# Fitting a nanobody to the ribonuclease VapC

VapC is a bacterial ribonuclease, the toxin of a toxin–antitoxin pair. The site considered here is a surface of helices and loops where charged side chains lie beside hydrophobic ones and exposed backbone. Every structure and binding effect described below is inferred by computation, and none has been observed.

The target sequence, which may be one domain of the protein: MALPPTHIVDASALIAYFKEEAGHENFRALLADEQNILAIHATNLCEVYYGYLRADGPDKAEEAWQKATAILGVIERLDAQFIKRVGRWKVDYNLGLGDAFAAATAEENACALVTTDRNDFGPIETAHALQIIWLR

The starting nanobody: QVQLQESGGGSVQAGGSLRLSCVASGSNFNLFLADWYRQAPGKQRELVAGISDSGSTIYGDFVKGRFTISRDNAKNTVYLQMDSLKPEDTAVYYCAALILEEAPNRSFYWGHGTQVTVSS

Here is the predicted structure of the unmutated complex.
């Protein structure tokens, strides 16, 4: 059985790390700490993949996929209980579907969500509904 | 399985230079991230420099341009060039690396450290 994650990352955080955008050093620091287990939901990994596919083509998208799966755990939870939790997040905070999956995944695993998306996750942090680690 | 071996430590006078090396050895691995840390007696370990698989570098604030990290992927070696050394740079310097292997996907390794001593 794999060890539980200590951090859930969303697509924005992983893209910021891969493209060396502002805050990438903070992601790097999390990754370089051997006590941390970073994970991403498969739906958020899909967002990374199609972002690269659209912008840079299939070779770069495949590179991003290989790199992501080498350094992160991939969570594939899709049972009915989890899906309903995603739906609740989406409605309660007016989230895009991907952000709702990321929030639900962090909630389910009782750990921090790592993100750059202050617009969507700012209200969630203010409500103390999740612990948020801002890359920037 | 991978091992990290540091070398290049020693004693120098203030203003001097040293070059540390960290060699990763093993089979079927990729050196993904490599960092140099240091720890002086009675102090917390602190990041000195790091280098990614792409060659992108980071430095601790105290470095202020005096140290340069680099890597030679053909030799699986990471270097720390330390110039303009000061007595406060005296510490044990550790190489640490995130290594990608087939299983587990992510493995973190530490070297045993090499002493750097800078005298006035």
């Amino acid at each position: 059985m794999a060890l539980p994650p200590t951090h859930i990352v969303d697509a924005s955080a992983l893209i910021a790390y891969f493209k060396e955008e502002a805050g990438h050093e903070n992601f790097r620091a999390l990754l370089a700490d051997e006590q941390n287990i970073l994970a991403i939901h498969a739906t958020n990994l899909c967002e990374v993949y199609y972002g690269y596919l659209r912008a840079d083509g299939p070779d770069k998208a495949e590179e991003a996929w290989q790199k992501a799966t080498a350094i992160l755990g991939v969570i594939e939870r899709l049972d009915a209980q989890f899906i309903k939790r995603v739906g609740r997040w989406k409605v309660d905070y007016n989230l895009g579907l991907g952000d709702a999956f990321a929030a639900a995944t962090a909630e389910e695993n009782a750990c921090a969500l790592v993100t750059t998306d202050r617009n969507d996750f700012g209200p969630i942090e203010t409500a103390h509904a999740l612990q948020i680690i801002w890359l920037r | 399985q991978v091992q990290l071996q540091e070398s290049g430590g020693g004693s120098v006078q203030a203003g001097g230079s040293l070059r540390l090396s960290c060699v990763a050895s093993g089979s079927n691995f990729n050196l993904f991230l490599a960092d140099w840390y240091r720890q002086a007696p009675g102090k917390q370990r602190e990041l000195v420099a790091g280098i990614s698989d792409s060659g992108s570098t980071i430095y601790g604030d105290f470095v202020k341009g005096r140290f340069t990290i680099s890597r030679d992927n053909a030799k699986n070696t990471v270097y720390l060039q330390m110039d303009s050394l000061k007595p406060e740079d005296t510490a044990v310097y550790y190489c640490a690396a995130l290594i990608l292997e087939e299983a587990p996907n992510r493995s973190f390794y530490w070297g045993h450290g090499t002493q750097v001593t800078v005298s006035s």

Residues are numbered sequentially along each chain, without an antibody numbering scheme. At the start, the nanobody's CDR1 and CDR2 surround target R28, CDR2 also reaches target E20, and CDR3 spans the target's L31–N36 stretch and its A70 and I71. Each design is built from the best so far, called the working design, and compared with it.

## CDR3 and the edges of the site

The first design combines S56→D + F108→L. In the nanobody, S56 of CDR2 hydrogen-bonds to target E20, and F108 of CDR3 rests against target A32 and E34. The pair is predicted to be severely damaging, and the model cannot place the binder reliably. An aspartate facing E20 would replace a hydrogen bond with charge repulsion, while leucine offers less surface than the ring. Either could be responsible.

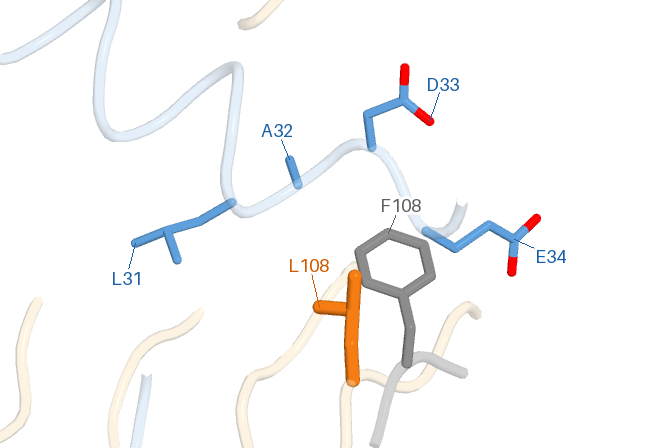
F108→L beside target L31, A32, D33 and E34, with the old side chain in gray, the new one in orange and target residues in blue. These views use one predicted model apiece and draw its polar contacts as dashes; the text counts only contacts that most of the models share.

N105→I changes a CDR3 residue that only grazes target A70. The substitution is predicted to be neutral. The isoleucine makes no lasting contact, so its hydrophobic surface apparently finds nothing to cover. The starting sequence remains the working design.

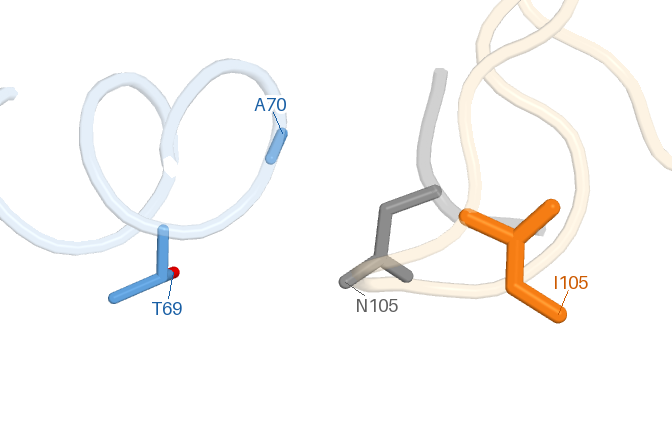
N105→I, shown with target T69 and A70.

N105→G + R106→S alters the same position along with its neighbour. Binder R106 lies against target L31 and hydrogen-bonds to the backbone of L31, D33 and N36. This design is far less likely to bind, by the model. G105 has no stable contact, S106 touches only target A70, and the nanobody shifts. Binder R45 gains a salt bridge to target E34, but binder D53 comes close to the like-charged E63, and the bond from S56 to target E20 is lost. Serine probably lacks the reach to anchor the loop, though glycine may also loosen it.

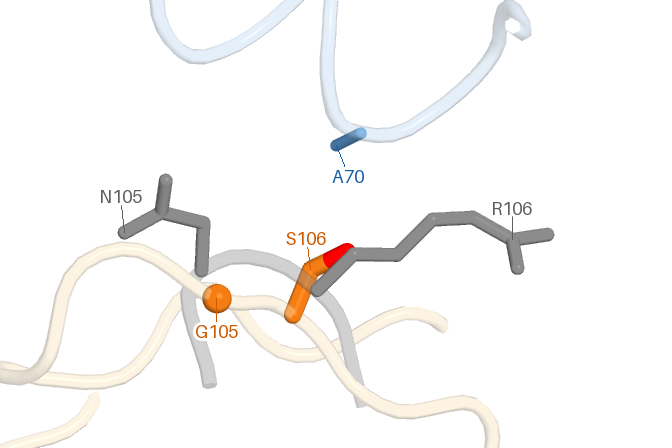
N105→G + R106→S near target A70, with the old binder laid onto the new pose.

R106→H tests the arginine and its backbone bonds alone. It is expected to reduce affinity sharply, and no dependable binding mode emerges. Histidine is shorter and usually uncharged, which suggests that this position needs arginine's length and its fan of hydrogen-bond donors.

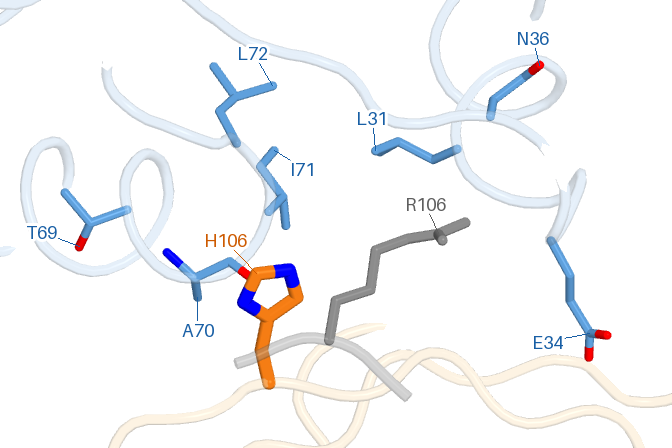
R106→H amid target L31, E34, N36 and T69 to L72.

## Around target R28 and E20

D35→A + I58→E changes two nanobody residues that meet target R28: D35 of CDR1 forms a salt bridge with it, and I58 of CDR2 leans on it. The modelled interaction gets much weaker, and the binder's position becomes uncertain. A glutamate at 58 might seem able to take over the charge pairing, but salt bridges depend on geometry, and this design also gives up a hydrophobic contact.

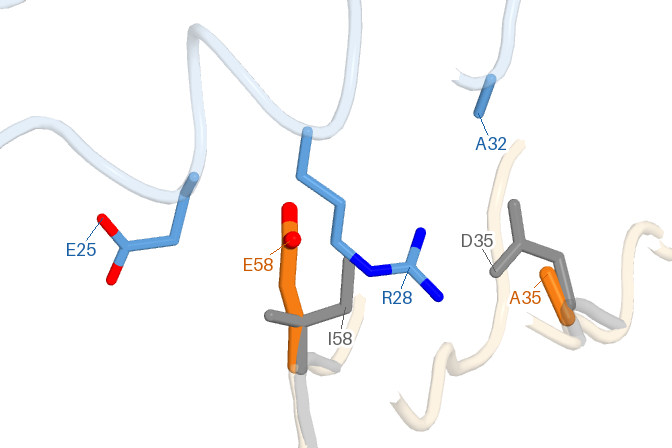
D35→A + I58→E near target E25, R28 and A32, with the variant laid onto the earlier design's pose.

G50→W puts the largest side chain at a CDR2 position that just brushes target R28. The result is predicted to be strongly deleterious, with no credible complex. Tryptophan can stack well against arginine, but there is probably no room for it here. A light contact at a glycine need not mean there is a cavity to fill.

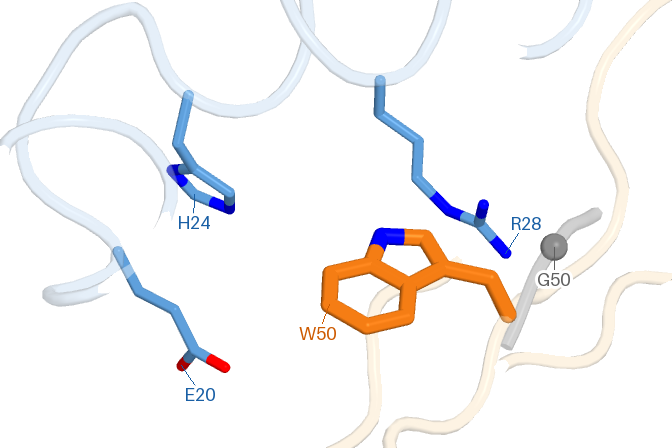
G50→W with target E20, H24 and R28.

Next comes F32→Y + S52→R. Binder F32, in CDR1, sits against target K67 and I71, while S52, in CDR2, makes only slight contact with target R28. The combination is predicted to be advantageous and becomes the working design.

Y32 keeps the contact with I71, and its hydroxyl allows a hydrogen bond to target Y17. R52 stretches along target Y17 and E20, bonding to the backbone of the former and forming a salt bridge with the latter. These gains appear to outweigh the loss of binder D53's salt bridge to target K67 and of R106's bond to target N36. Both substitutions make chemical sense, but their contributions cannot be separated.

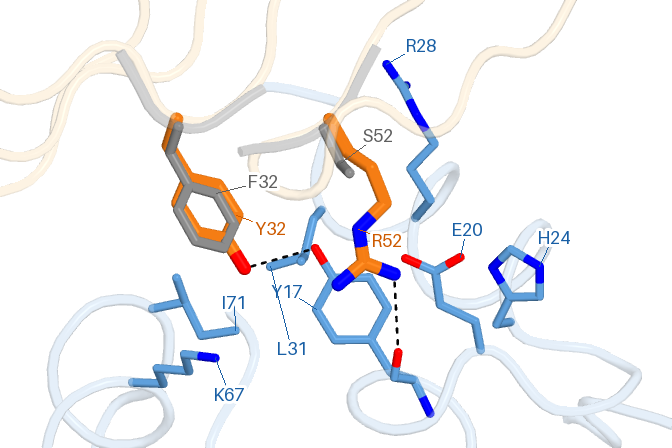
F32→Y + S52→R among target Y17, E20, H24, R28, L31, K67 and I71.

## The patches at target A70 and A32–E34

L100→M + F108→I exchanges hydrophobic residues in CDR3. Binder L100 covers target A70 and I71, and F108 now lies across target A32, D33 and E34. By the model, binding becomes much less likely. M100 retains only A70, and I108 loses D33. Binder L33 also slips off target L31 and A32, although L98 and R106 pick up contacts with L31. Keeping a side chain hydrophobic seems insufficient when its shape changes.

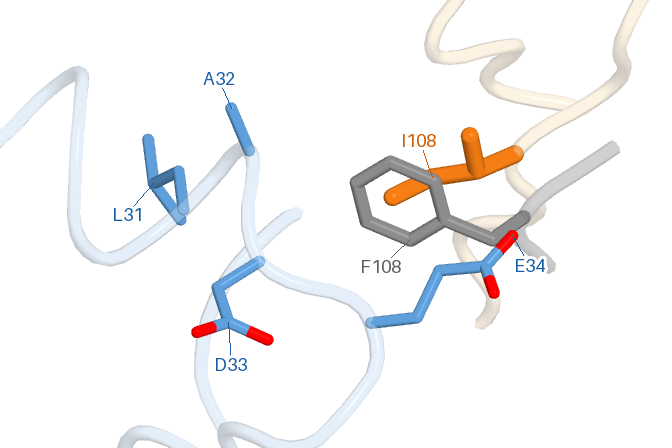
F108→I against target L31, A32, D33 and E34.

D35→Y + L100→E replaces the binder's salt-bridge partner for target R28 and the leucine over target A70 and I71. A large loss of affinity is expected, and the model finds no convincing arrangement of the two proteins. Tyrosine is bulky and cannot supply the negative charge, while glutamate brings a charge to a nonpolar patch. Either mismatch might be enough.

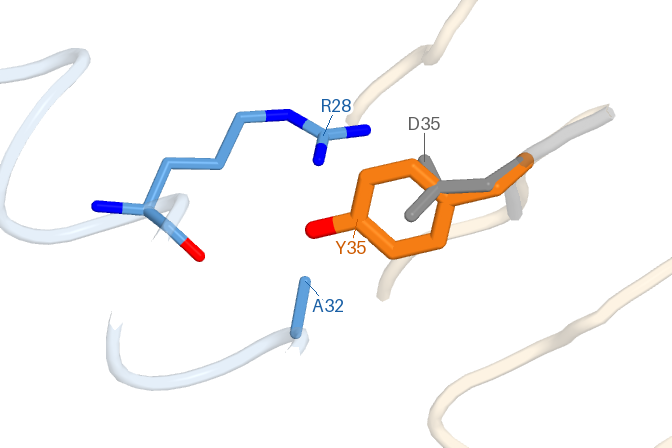
D35→Y near target R28 and A32, with the variant laid onto the earlier design's pose.

F108→H changes only the binder ring that lies over target A32, D33 and E34. Here the modelled interaction gets stronger, and H108 joins Y32 and R52 in the working design. Histidine preserves those contacts and adds a hydrogen bond to the backbone of target L31. Nearby, binder R106 gains bonds to the backbone of target A70 and L72. A flat ring that can also hydrogen-bond plausibly suits this partly polar patch better than phenylalanine does. The earlier leucine and isoleucine offered neither feature, though each came with a second substitution.

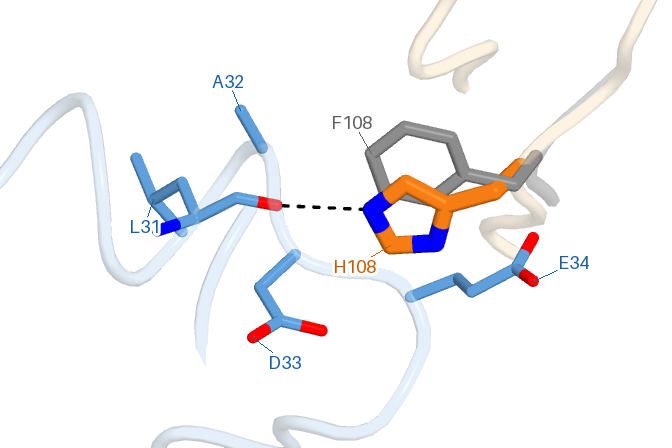
F108→H over target L31, A32, D33 and E34.

## Loop positions beside the contacts

S107→E falls between binder R106 and H108, at a residue with no persistent target contact. It is predicted to be highly damaging. The glutamate makes no contact either, so the contacts do not explain the result. An altered loop shape or longer-range repulsion from the target's acidic residues is possible.

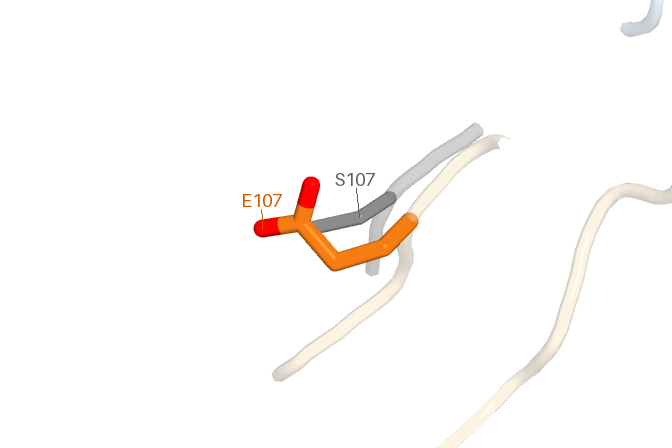
S107→E, with no target residue close enough to be drawn.

I58→L + N105→G pairs a change to the isoleucine against target R28 with one at an asparagine that now stays clear of the target. The model makes this design far less likely to bind. L58 touches target E25 as well as R28, and G105 remains out of contact. Elsewhere, binder Y32 trades target Y17 and I71 for K67, L33 leaves target L31, and R52 approaches the like-charged R28. These rearrangements may account for the loss, but which substitution drives them is unclear.

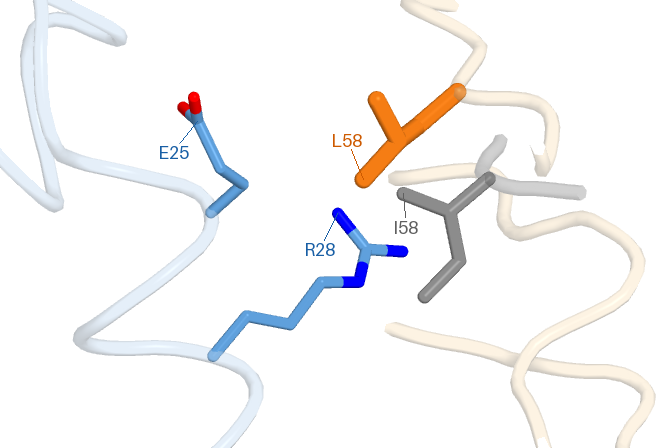
I58→L next to target E25 and R28.

## Where CDR1 and CDR2 meet the target helices

L33→F + D53→W enlarges two binder side chains. L33 nestles among target R28, L31 and A32, whereas D53 is only marginally in contact with target Y17. The predicted effect is severely deleterious, and the binder has no well-defined placement. Crowding is a reasonable guess, particularly at the closely surrounded position 33.

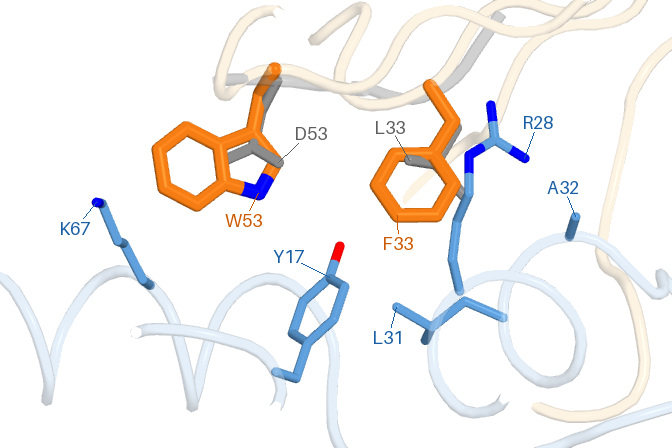
L33→F + D53→W near target Y17, R28, L31, A32 and K67, with the variant laid onto the earlier design's pose.

G55→D adds a side chain to a CDR2 position that does not regularly touch the target. Affinity is expected to fall steeply. D55 makes no contact itself, yet over in CDR3, R106 loses its hold on target A70 and L72. The link is not evident from the contacts. Glycine may permit a turn that aspartate strains, or the new charge may be unwelcome beside the serines that bind target E20.

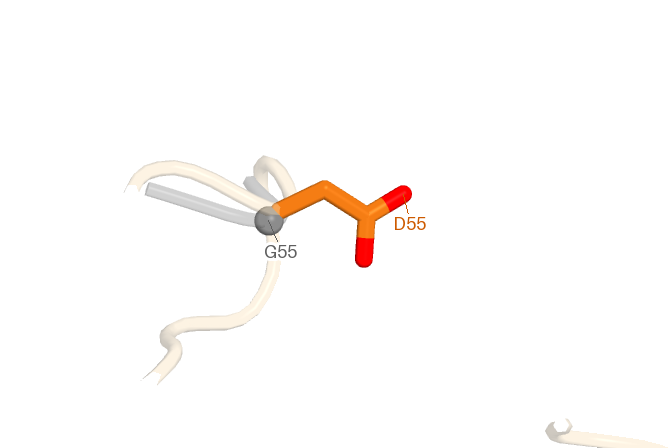
G55→D, which has no target residue near enough to be drawn.

Y32→F + I58→T removes the hydroxyl from the binder tyrosine that bonds to target Y17 and touches I71, and shortens the isoleucine resting on target R28. The modelled interaction weakens, though less drastically than with G55→D. F32 returns to target K67 and I71 without the Y17 bond, and T58 only skims target E25 and R28. Binder D53 regains its salt bridge to K67, and new hydrogen bonds form, including one from R52 to target H24, but they apparently fall short of compensating. The result fits a role for both the hydroxyl and the isoleucine without isolating either.

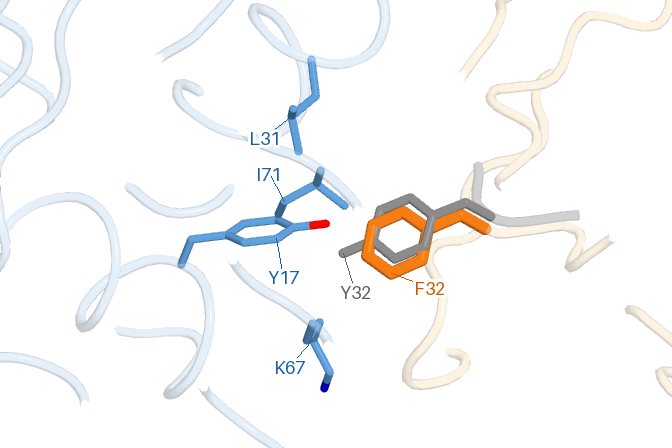
Y32→F with target Y17, L31, K67 and I71.

L33→Y + S56→R replaces the binder leucine set among target R28, L31 and A32, and the serine bonded to target E20. This pairing is predicted to be very damaging, leaving no trustworthy model of the complex. Tyrosine may crowd position 33, as suspected for phenylalanine. Arginine complements E20 in charge, but binder R52 already lies there, so another could be both too long and repelled.

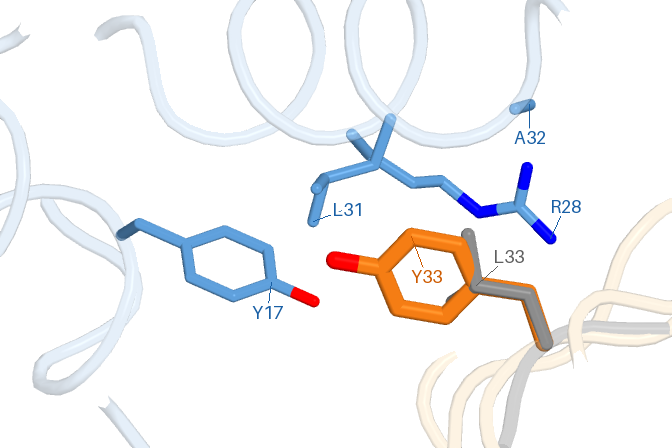
L33→Y near target Y17, R28, L31 and A32, with the variant laid onto the earlier design's pose.

## What VapC asks of a binder

The best design carries F32→Y + S52→R + F108→H. It is predicted to bind far better than the starting nanobody, and its interface is modelled with confidence.

Its sequence: QVQLQESGGGSVQAGGSLRLSCVASGSNFNLYLADWYRQAPGKQRELVAGIRDSGSTIYGDFVKGRFTISRDNAKNTVYLQMDSLKPEDTAVYYCAALILEEAPNRSHYWGHGTQVTVSS

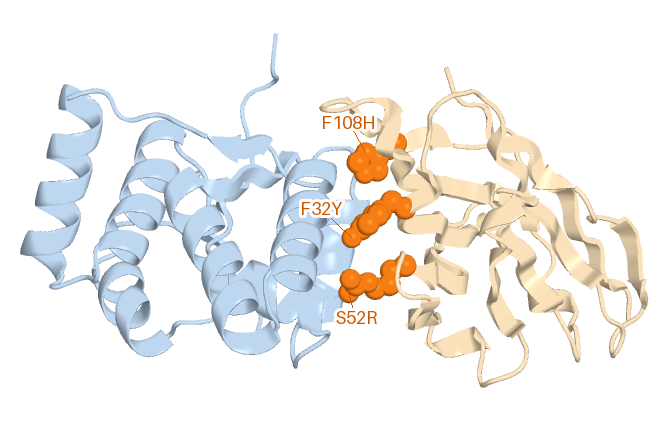
The whole final complex, with the target in pale blue, the binder in pale orange and the side chains that differ from the start as orange spheres.

Around target R28, the predictions favor a close fit from the binder: an acidic D35, compact hydrophobic L33 and I58, a backbone hydrogen bond from I51, and no side chain at G50. Toward target Y17 and E20, they favor the pairing of Y32 and R52, with the small hydroxyl-bearing S54 and S56 bonding to E20.

In CDR3, they favor L100 on target A70 and the long R106 bonding to the target backbone from A70 to L72. Position 108 is best served by histidine, which covers target A32 to E34 and bonds to the backbone of L31, while framework W110 bonds to E34. The single substitutions at 50, 106 and 108 give the clearest evidence among these positions, since the others were changed in pairs or left alone.

The predictions argue against adding bulk around target R28, removing its acidic partner, shortening R106, or placing acids at binder positions 55 and 107, even though neither touches the target. What they reward is keeping the existing fit while adding hydrogen bonds to nearby target side chains and backbone.